# Nanobody design against a NUDIX domain-containing protein

The target is a NUDIX domain-containing protein from Actinomycetes.

Target sequence: MVAMVQPHQNALIDVRILLLRGEDVLMTQLSAGRFNGRWNVPGGHASPGEDVLSASVREVREEVGLGVQPEDLVFSSVSHHRPPTRSEKVTFTFSSRSFTGEPYAAEPDRAAVVRWMSLDDLPAALMPQAAVSLKLFRQEELFHTYGLGGVSGLEAGGD

Starting nanobody, numbered sequentially along the chain: QVQLVESGGGSVQAGGSLRLSCAASGQTSSIYAVGWFRQAPGKEREGVAALNIMRVVKYYADSVKGRFTVSLDNAKNTVYLQMNSLKPEDTALYYCAAVLKPPKDLLDPSNYAYWGQGTQVTVSA

Here is the predicted structure of the unmutated complex.
Amino acid sequence: MVAMVQPHQNALIDVRILLLRGEDVLMTQLSAGRFNGRWNVPGGHASPGEDVLSASVREVREEVGLGVQPEDLVFSSVSHHRPPTRSEKVTFTFSSRSFTGEPYAAEPDRAAVVRWMSLDDLPAALMPQAAVSLKLFRQEELFHTYGLGGVSGLEAGGD
Amino acid sequence: QVQLVESGGGSVQAGGSLRLSCAASGQTSSIYAVGWFRQAPGKEREGVAALNIMRVVKYYADSVKGRFTVSLDNAKNTVYLQMNSLKPEDTALYYCAAVLKPPKDLLDPSNYAYWGQGTQVTVSA
Repeated sequence: MVAMVQPHQNALIDVRILLLRGEDVLMTQLSAGRFNGRWNVPGGHASPGEDVLSASVREVREEVGLGVQPEDLVFSSVSHHRPPTRSEKVTFTFSSRSFTGEPYAAEPDRAAVVRWMSLDDLPAALMPQAAVSLKLFRQEELFHTYGLGGVSGLEAGGD
Repeated sequence: QVQLVESGGGSVQAGGSLRLSCAASGQTSSIYAVGWFRQAPGKEREGVAALNIMRVVKYYADSVKGRFTVSLDNAKNTVYLQMNSLKPEDTALYYCAAVLKPPKDLLDPSNYAYWGQGTQVTVSA
């Protein structure tokens, strides 16, 4: 069989998970790289052949040590991000209020602080995708696209 | 089905505070939002505050913004209304209500399916 050429566009599949307790969401603080000190939510890229629910369960356990069942993940939004110098991303955001264990920094070289934070008092220094995921969650928006014009940022993506 | 029980009403002088509770039981995982409503004598029932439980988004009538706060205790299936800087015009019978599907207006009482019995709040000058 001749190798089939894939269609033009490839994108990374990303997942973000909003773990909720009362009015709080679980946040992680990056501990390395040029984004050191910015706040994020658990998540990451899906592996080849891994669906977004499985990726979400895995990322939550890997980053913050919590056990979440796929059936306890509630869909929130899809966002399409095209940064000017990196691969496009399609991010699936889920939320959950049902999980087991106590959170901790399970990957401290990447994020050394894990903290419950009020959704009404989130830090200003969020990772861009975390800010998008949280905003879409609060606004009950199912879809958003940003960064497609080469400029990223919530203020710039209002169109 | 969903049952709602309010508590925490009473009498207080102007400038004081009260905290109302709305305890939910039954099929509470089906609740989309909880609203607080009030009815003063001779007036229609009006929306005071609401909490979209699914998204943790809070709504307030203009007359109470900055004075009242709605909050959720997920472990107790209870929604609170913290009422600060109370005024005599806040005197009313206060109700909590629940809706299981997204309504267009969370402060419109006609969108709510399940209601508590009410708790009296009286604010004296």

Nothing here has been tested in the laboratory: all structures and effects on binding are computed predictions.

## Round 1: p.Ile53Glu and p.Arg55Met

These two CDR2 changes are predicted to weaken binding greatly. In the parent, here the starting nanobody, Ile53 grazes target Arg97, while Arg55 rests against target Phe137 and Glu140 and forms a salt bridge with the latter. Methionine cannot form that bridge, and glutamate adds negative charge near an acidic residue. Either could explain why the variant has no reliable modelled position.

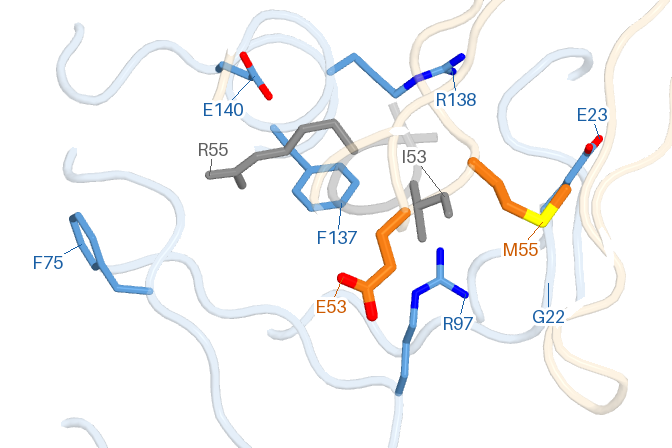
Changes p.Ile53Glu and p.Arg55Met on the parent's pose near target Arg97, Phe137 and Glu140, with old side chains gray, new ones orange and target residues blue. Only one of the repeated predictions is pictured each time, with dashes for its possible hydrogen bonds; the discussion ignores those that don't recur across predictions.

## Round 2: p.Tyr32Ala and p.Asn52Thr

The predicted effect of this pair is strongly negative. Binder Tyr32 in CDR1 and Asn52 in CDR2 both hydrogen-bond to Glu140, in a target loop. Alanine has no polar side chain and threonine has less reach, so both bonds are at risk. No convincing complex emerges, and the parent stays.

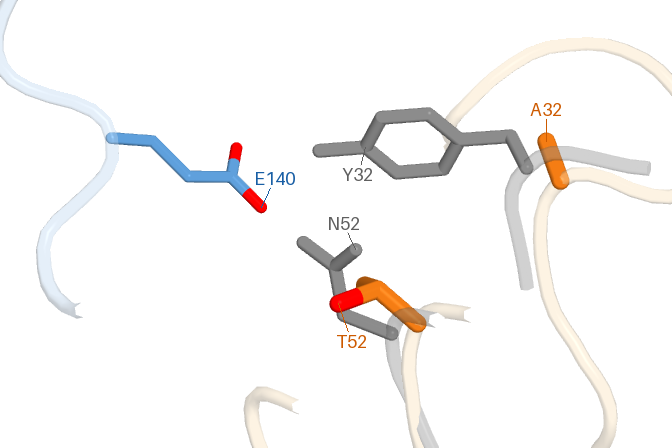
Changes p.Tyr32Ala and p.Asn52Thr beside target Glu140.

## Round 3: p.Tyr32Phe and p.Arg55Phe

With phenylalanine at both positions, predicted affinity is much lower. Binder position 32 keeps its ring but loses the hydroxyl that bonds to target Glu140, and position 55 loses its salt bridge. The variant finds no dependable placement, plausibly because nonpolar rings are poor partners for a carboxylate.

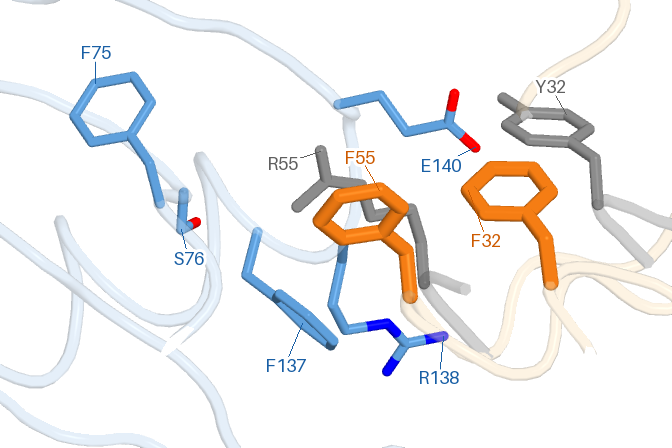
Changes p.Tyr32Phe and p.Arg55Phe near target Phe137, Arg138 and Glu140.

## Round 4: p.Ile53Leu and p.Val57Arg

This variant is predicted to bind far more weakly. Leucine is a conservative replacement for binder Ile53, whereas arginine brings bulk and positive charge to where Val57 lies against target Arg138. Repulsion is a reasonable guess, but the docking is too uncertain to show it, and the changes are not separated.

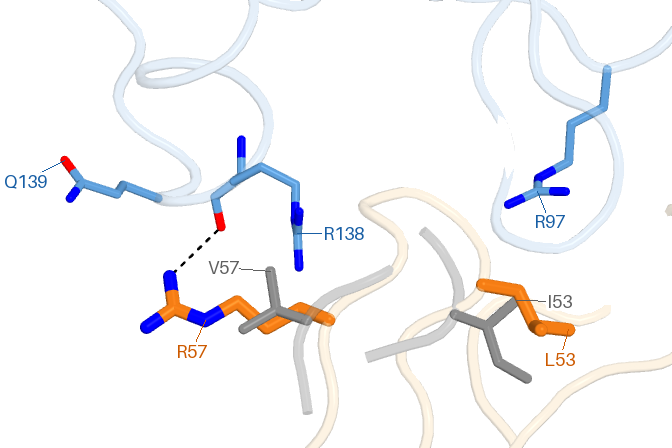
Changes p.Ile53Leu and p.Val57Arg near target Arg97 and Arg138.

## Round 5: p.Asn52Asp and p.Arg55Tyr

Together, these changes are predicted to be very harmful. Aspartate turns the binder's hydrogen-bond donor to target Glu140 into a like charge, while tyrosine removes the neighbouring positive charge. That probably makes the site less welcoming to glutamate, though no trustworthy complex is available to inspect.

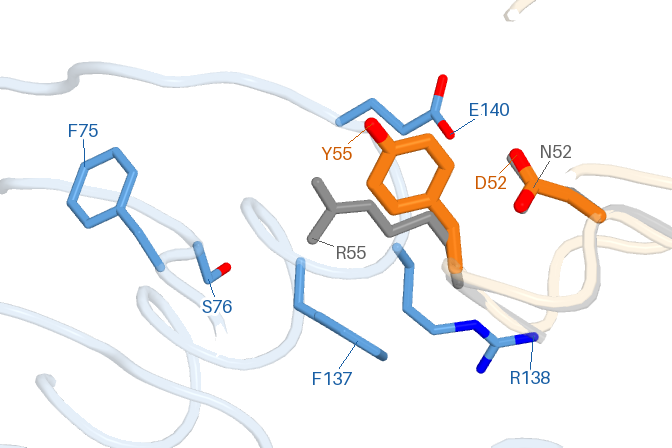
Changes p.Asn52Asp and p.Arg55Tyr on the parent's pose near target Phe137 and Glu140.

## Round 6: p.Arg55Asn

This single change is predicted to strengthen binding. Binder Asn55 gives up the salt bridge but still lies against target Phe137 and Glu140. It also contacts Arg138, hydrogen-bonding to it through its own backbone and reaching the Arg138 backbone with its side chain. In the framework, Asn74 gains a bond to the backbone of target Gly22.

The short amide seems to suit this helical part of the target better than a long, flexible arginine does. The variant becomes the parent.

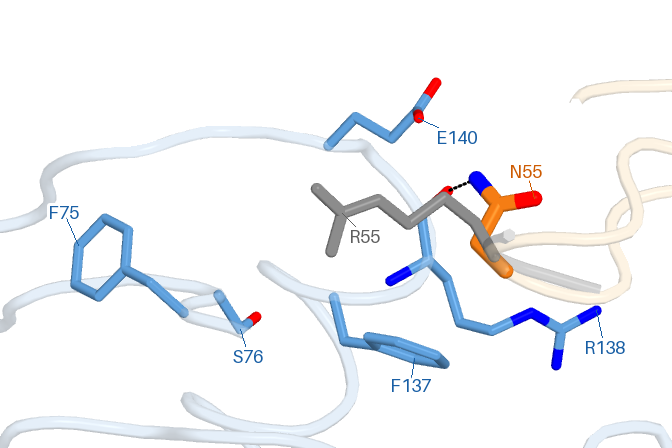
Change p.Arg55Asn beside target Phe137, Arg138 and Glu140.

## Round 7: p.Tyr32Trp and p.Asn52Asp

Predicted affinity is far lower than the new parent's. Binder Tyr32 now presses against target Glu140 as well as bonding to it, and tryptophan would alter both the fit and the donor's position. Aspartate again replaces the Asn52 donor with a negative charge. Either may account for the lack of a settled binding mode.

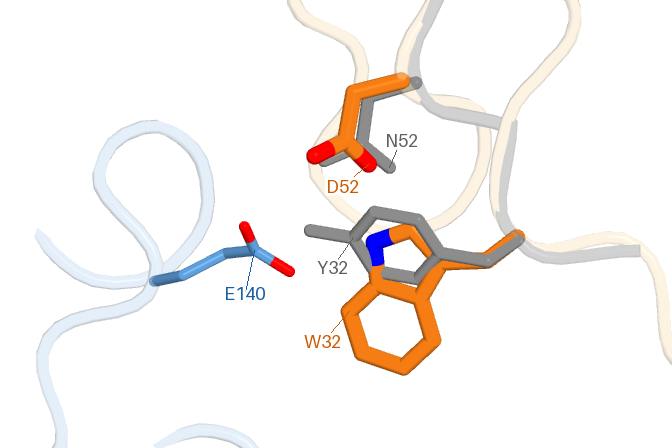
Changes p.Tyr32Trp and p.Asn52Asp on the parent's pose beside target Glu140.

## Round 8: p.Tyr32Gly and p.Asn55Arg

The pair is predicted to weaken binding severely, leaving no credible complex. Glycine removes the binder's ring and hydroxyl from target Glu140, and arginine undoes the Asn55 gain. Because the starting nanobody docks with Arg55, the loss of Tyr32 is the likelier cause of so large a drop.

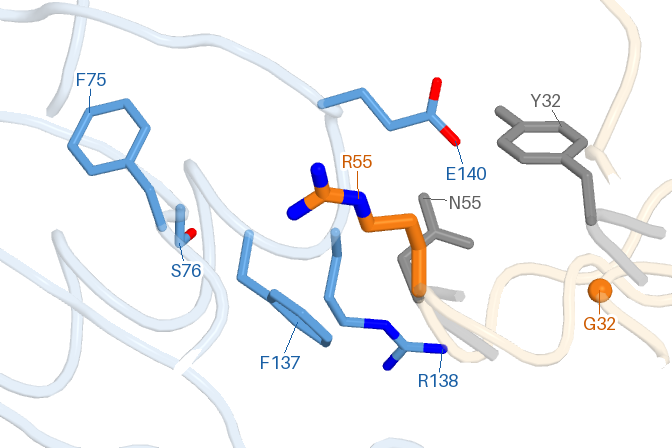
Changes p.Tyr32Gly and p.Asn55Arg near target Phe137, Arg138 and Glu140.

## Round 9: p.Tyr32Met and p.Lys58Arg

Here the predicted effect is sharply negative. Methionine cannot reproduce the Tyr32 bond to target Glu140. Binder Lys58, in CDR2, forms salt bridges with target loop residues Glu23 and Asp120, and arginine keeps the charge but changes its shape. With no reliable placement and Tyr32 also gone, arginine cannot be judged alone.

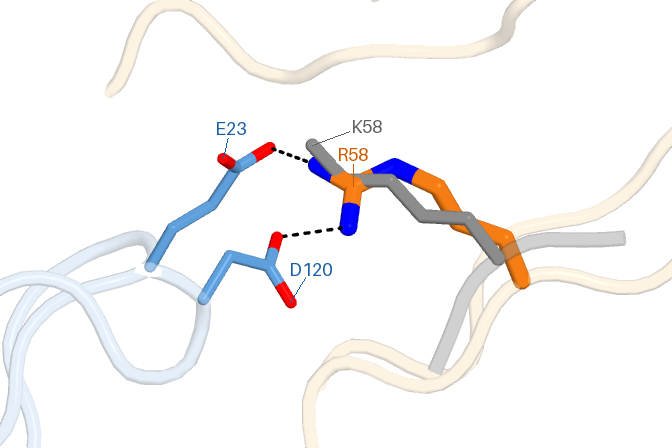
Change p.Lys58Arg beside target Glu23 and Asp120.

## Round 10: p.Asn55Pro and p.Lys58Gly

This nanobody is predicted to bind much more weakly, and its position on the target is unresolved. Proline lacks both the backbone NH and the side-chain amide that Asn55 can offer target Arg138. Glycine forfeits both Lys58 salt bridges, and either change could also reshape CDR2.

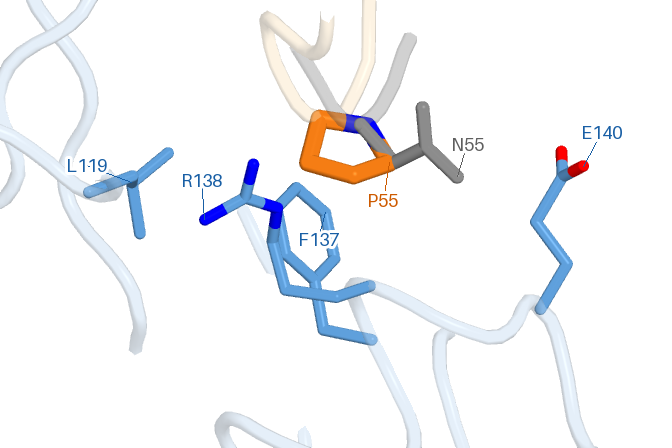
Change p.Asn55Pro on the parent's pose near target Phe137, Arg138 and Glu140.

## Round 11: p.Asn52Thr and p.Ile53Leu

The combination is predicted to be harmless, with no clear gain, so the parent stays. Binder Thr52 loses the bond to target Glu140, while Leu53 keeps the backbone bond that Ile53 makes to target Arg97 in this parent.

New contacts may compensate. Binder Met54 bonds through its backbone to Arg97 and leans on target Phe137, and Asn55 adds a bond to the Phe137 backbone while losing its packing against Arg138. Tolerance here casts suspicion on the accompanying changes in rounds 2 and 4, although those had a different parent.

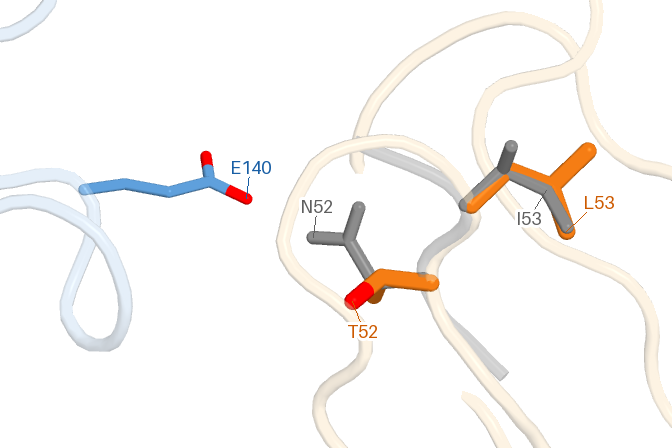
Changes p.Asn52Thr and p.Ile53Leu near target Glu140.

## Round 12: p.Ile53Gln and p.Asn55Tyr

These changes are predicted to be highly harmful. Glutamine could in principle keep the binder's backbone bond to target Arg97, but tyrosine puts a large ring where Asn55 fits against target Phe137, Arg138 and Glu140. A poor fit there is plausible, though no dependable structure confirms it.

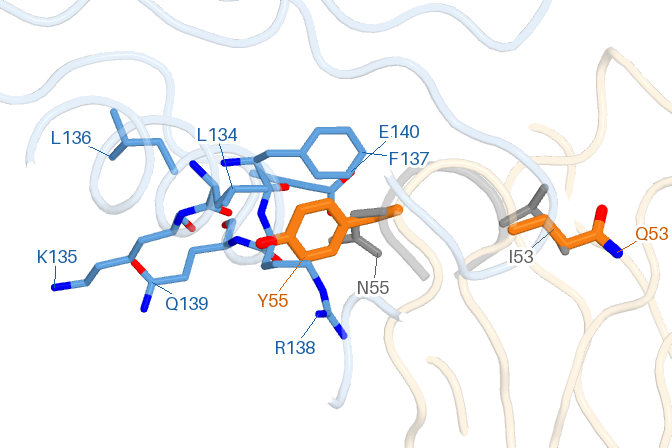
Changes p.Ile53Gln and p.Asn55Tyr on the parent's pose near target Phe137, Arg138 and Glu140.

## Round 13: p.Asn55Ser

Serine is predicted to weaken binding. It keeps the binder's backbone bond and packing with target Arg138, but loses the side-chain bond and the contacts with Phe137 and Glu140. Binder Asn74 also stops resting on target Gly22. Being small and polar is apparently not enough: asparagine's extra reach seems to matter.

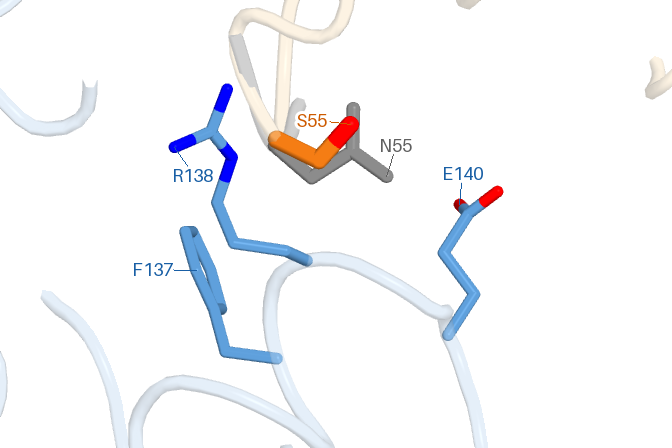
Change p.Asn55Ser beside target Phe137, Arg138 and Glu140.

## Round 14: p.Val57Gln

Predicted affinity is lower with glutamine, so Val57 stays. The binder exchanges packing against target Arg138 for a hydrogen bond to it. An exposed bond competes with water and restrains a flexible side chain, so it may be worth less than valine's compact nonpolar contact.

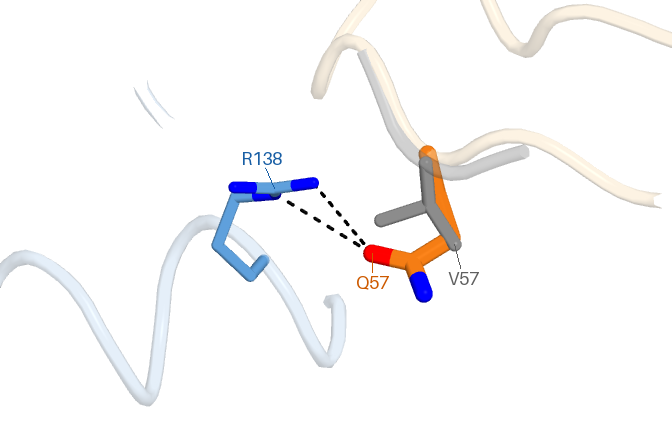
Change p.Val57Gln beside target Arg138.

## Round 15: p.Asn55Leu and p.Val57Asp

The predicted effect is heavily negative, with no well-defined complex. Leucine resembles binder Asn55 in size but cannot hydrogen-bond through its side chain. Aspartate might pair with target Arg138, yet it sacrifices the Val57 surface. Both changes disturb contacts with that arginine, so their shares are unknown.

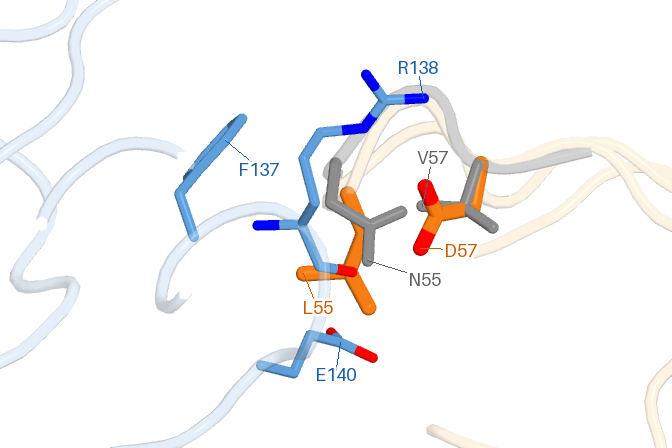
Changes p.Asn55Leu and p.Val57Asp on the parent's pose near target Phe137, Arg138 and Glu140.

## Round 16: p.Ile53Met and p.Met54Lys

This variant is predicted to bind more tightly and becomes the parent. Binder Met53 only brushes target Arg97, losing the backbone bond. Lys54 keeps the faint contacts of Met54 with target Phe137 and Glu140, but not those with Leu20 and Arg97.

In the framework, Asn74 now lies against target Arg21, giving up its contacts with Gly22 and its bond to Arg97. Binder Lys76 settles against Arg97 despite their like charges. These contacts do not readily explain the gain, and neither change can be credited alone.

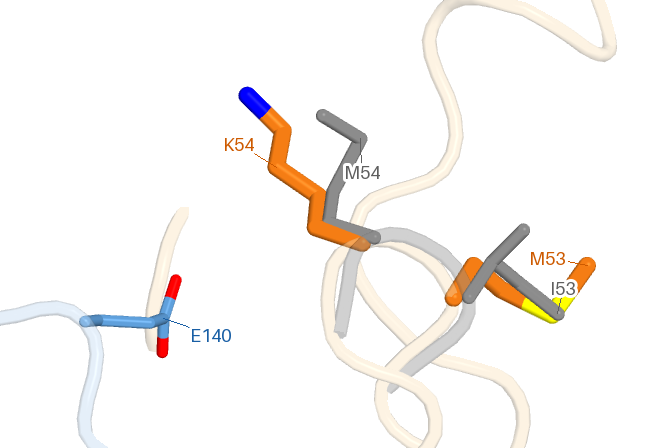
Changes p.Ile53Met and p.Met54Lys near target Glu140.

## Round 17: p.Lys54Asn and p.Asn111Ser

The pair is predicted to be helpful and is kept. Binder Asn54 lightly touches target Leu20 and Arg97 in addition to Phe137 and Glu140. Position 111, in CDR3, makes no lasting target contact before or after. Binder Asn74 gains a backbone-to-backbone bond with target Gly22, suggesting a subtle repositioning that cannot be assigned to either change.

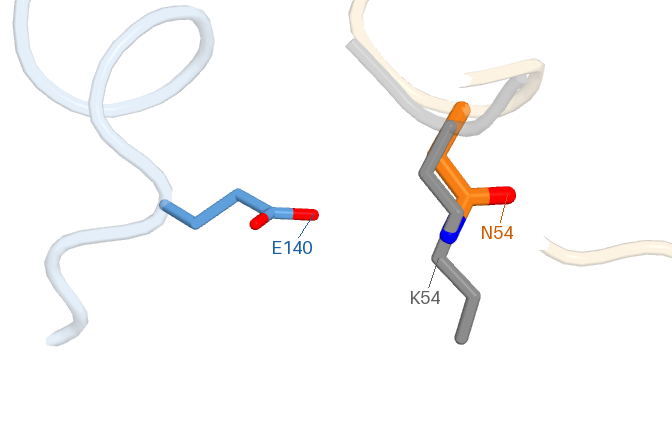
Change p.Lys54Asn near target Glu140.

## The resulting nanobody

The best design carries p.Ile53Met, p.Met54Asn, p.Arg55Asn and p.Asn111Ser. It is predicted to bind far more tightly than the start, with a confidently modelled interface.

Final sequence: QVQLVESGGGSVQAGGSLRLSCAASGQTSSIYAVGWFRQAPGKEREGVAALNMNNVVKYYADSVKGRFTVSLDNAKNTVYLQMNSLKPEDTALYYCAAVLKPPKDLLDPSSYAYWGQGTQVTVSA

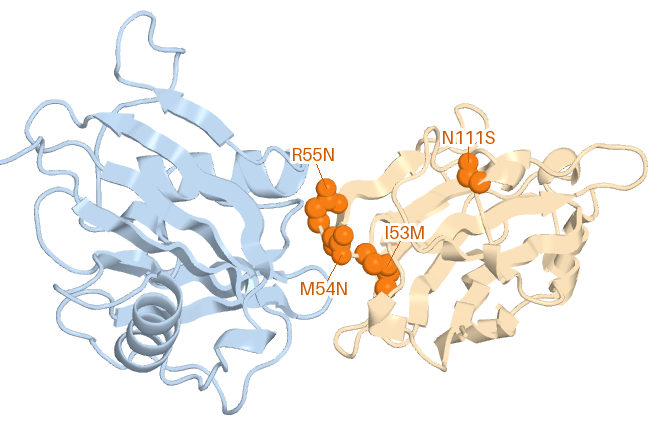
The whole final complex, with the target pale blue, the binder pale orange and side chains that differ from the start as orange spheres.

## What the predictions favor

CDR2 carries most of the interface. The predictions favor a short amide, asparagine, at binder position 55 to meet target Phe137, Arg138 and Glu140, and compact nonpolar valine at 57 against Arg138. Single changes support both choices.

They also favor keeping Tyr32, whose ring and hydroxyl engage target Glu140, and positively charged Lys58 between target Glu23 and Asp120, although these were only changed in pairs. Binder Asn52 supplies another bond to Glu140 but appears more dispensable. Binder Val56, against target Glu23 and Leu119, and framework Leu72, Asn74 and Lys76, along target residues 21 to 23 and Arg97, complete the interface but were never varied.

Binder positions 53 and 54 touch the target lightly and leave room for tuning. The predictions argue against serine at 55 and glutamine at 57. Less directly, they discourage replacing Tyr32, or placing aspartate at 52, nonpolar or aromatic side chains at 55, or a charge at 57.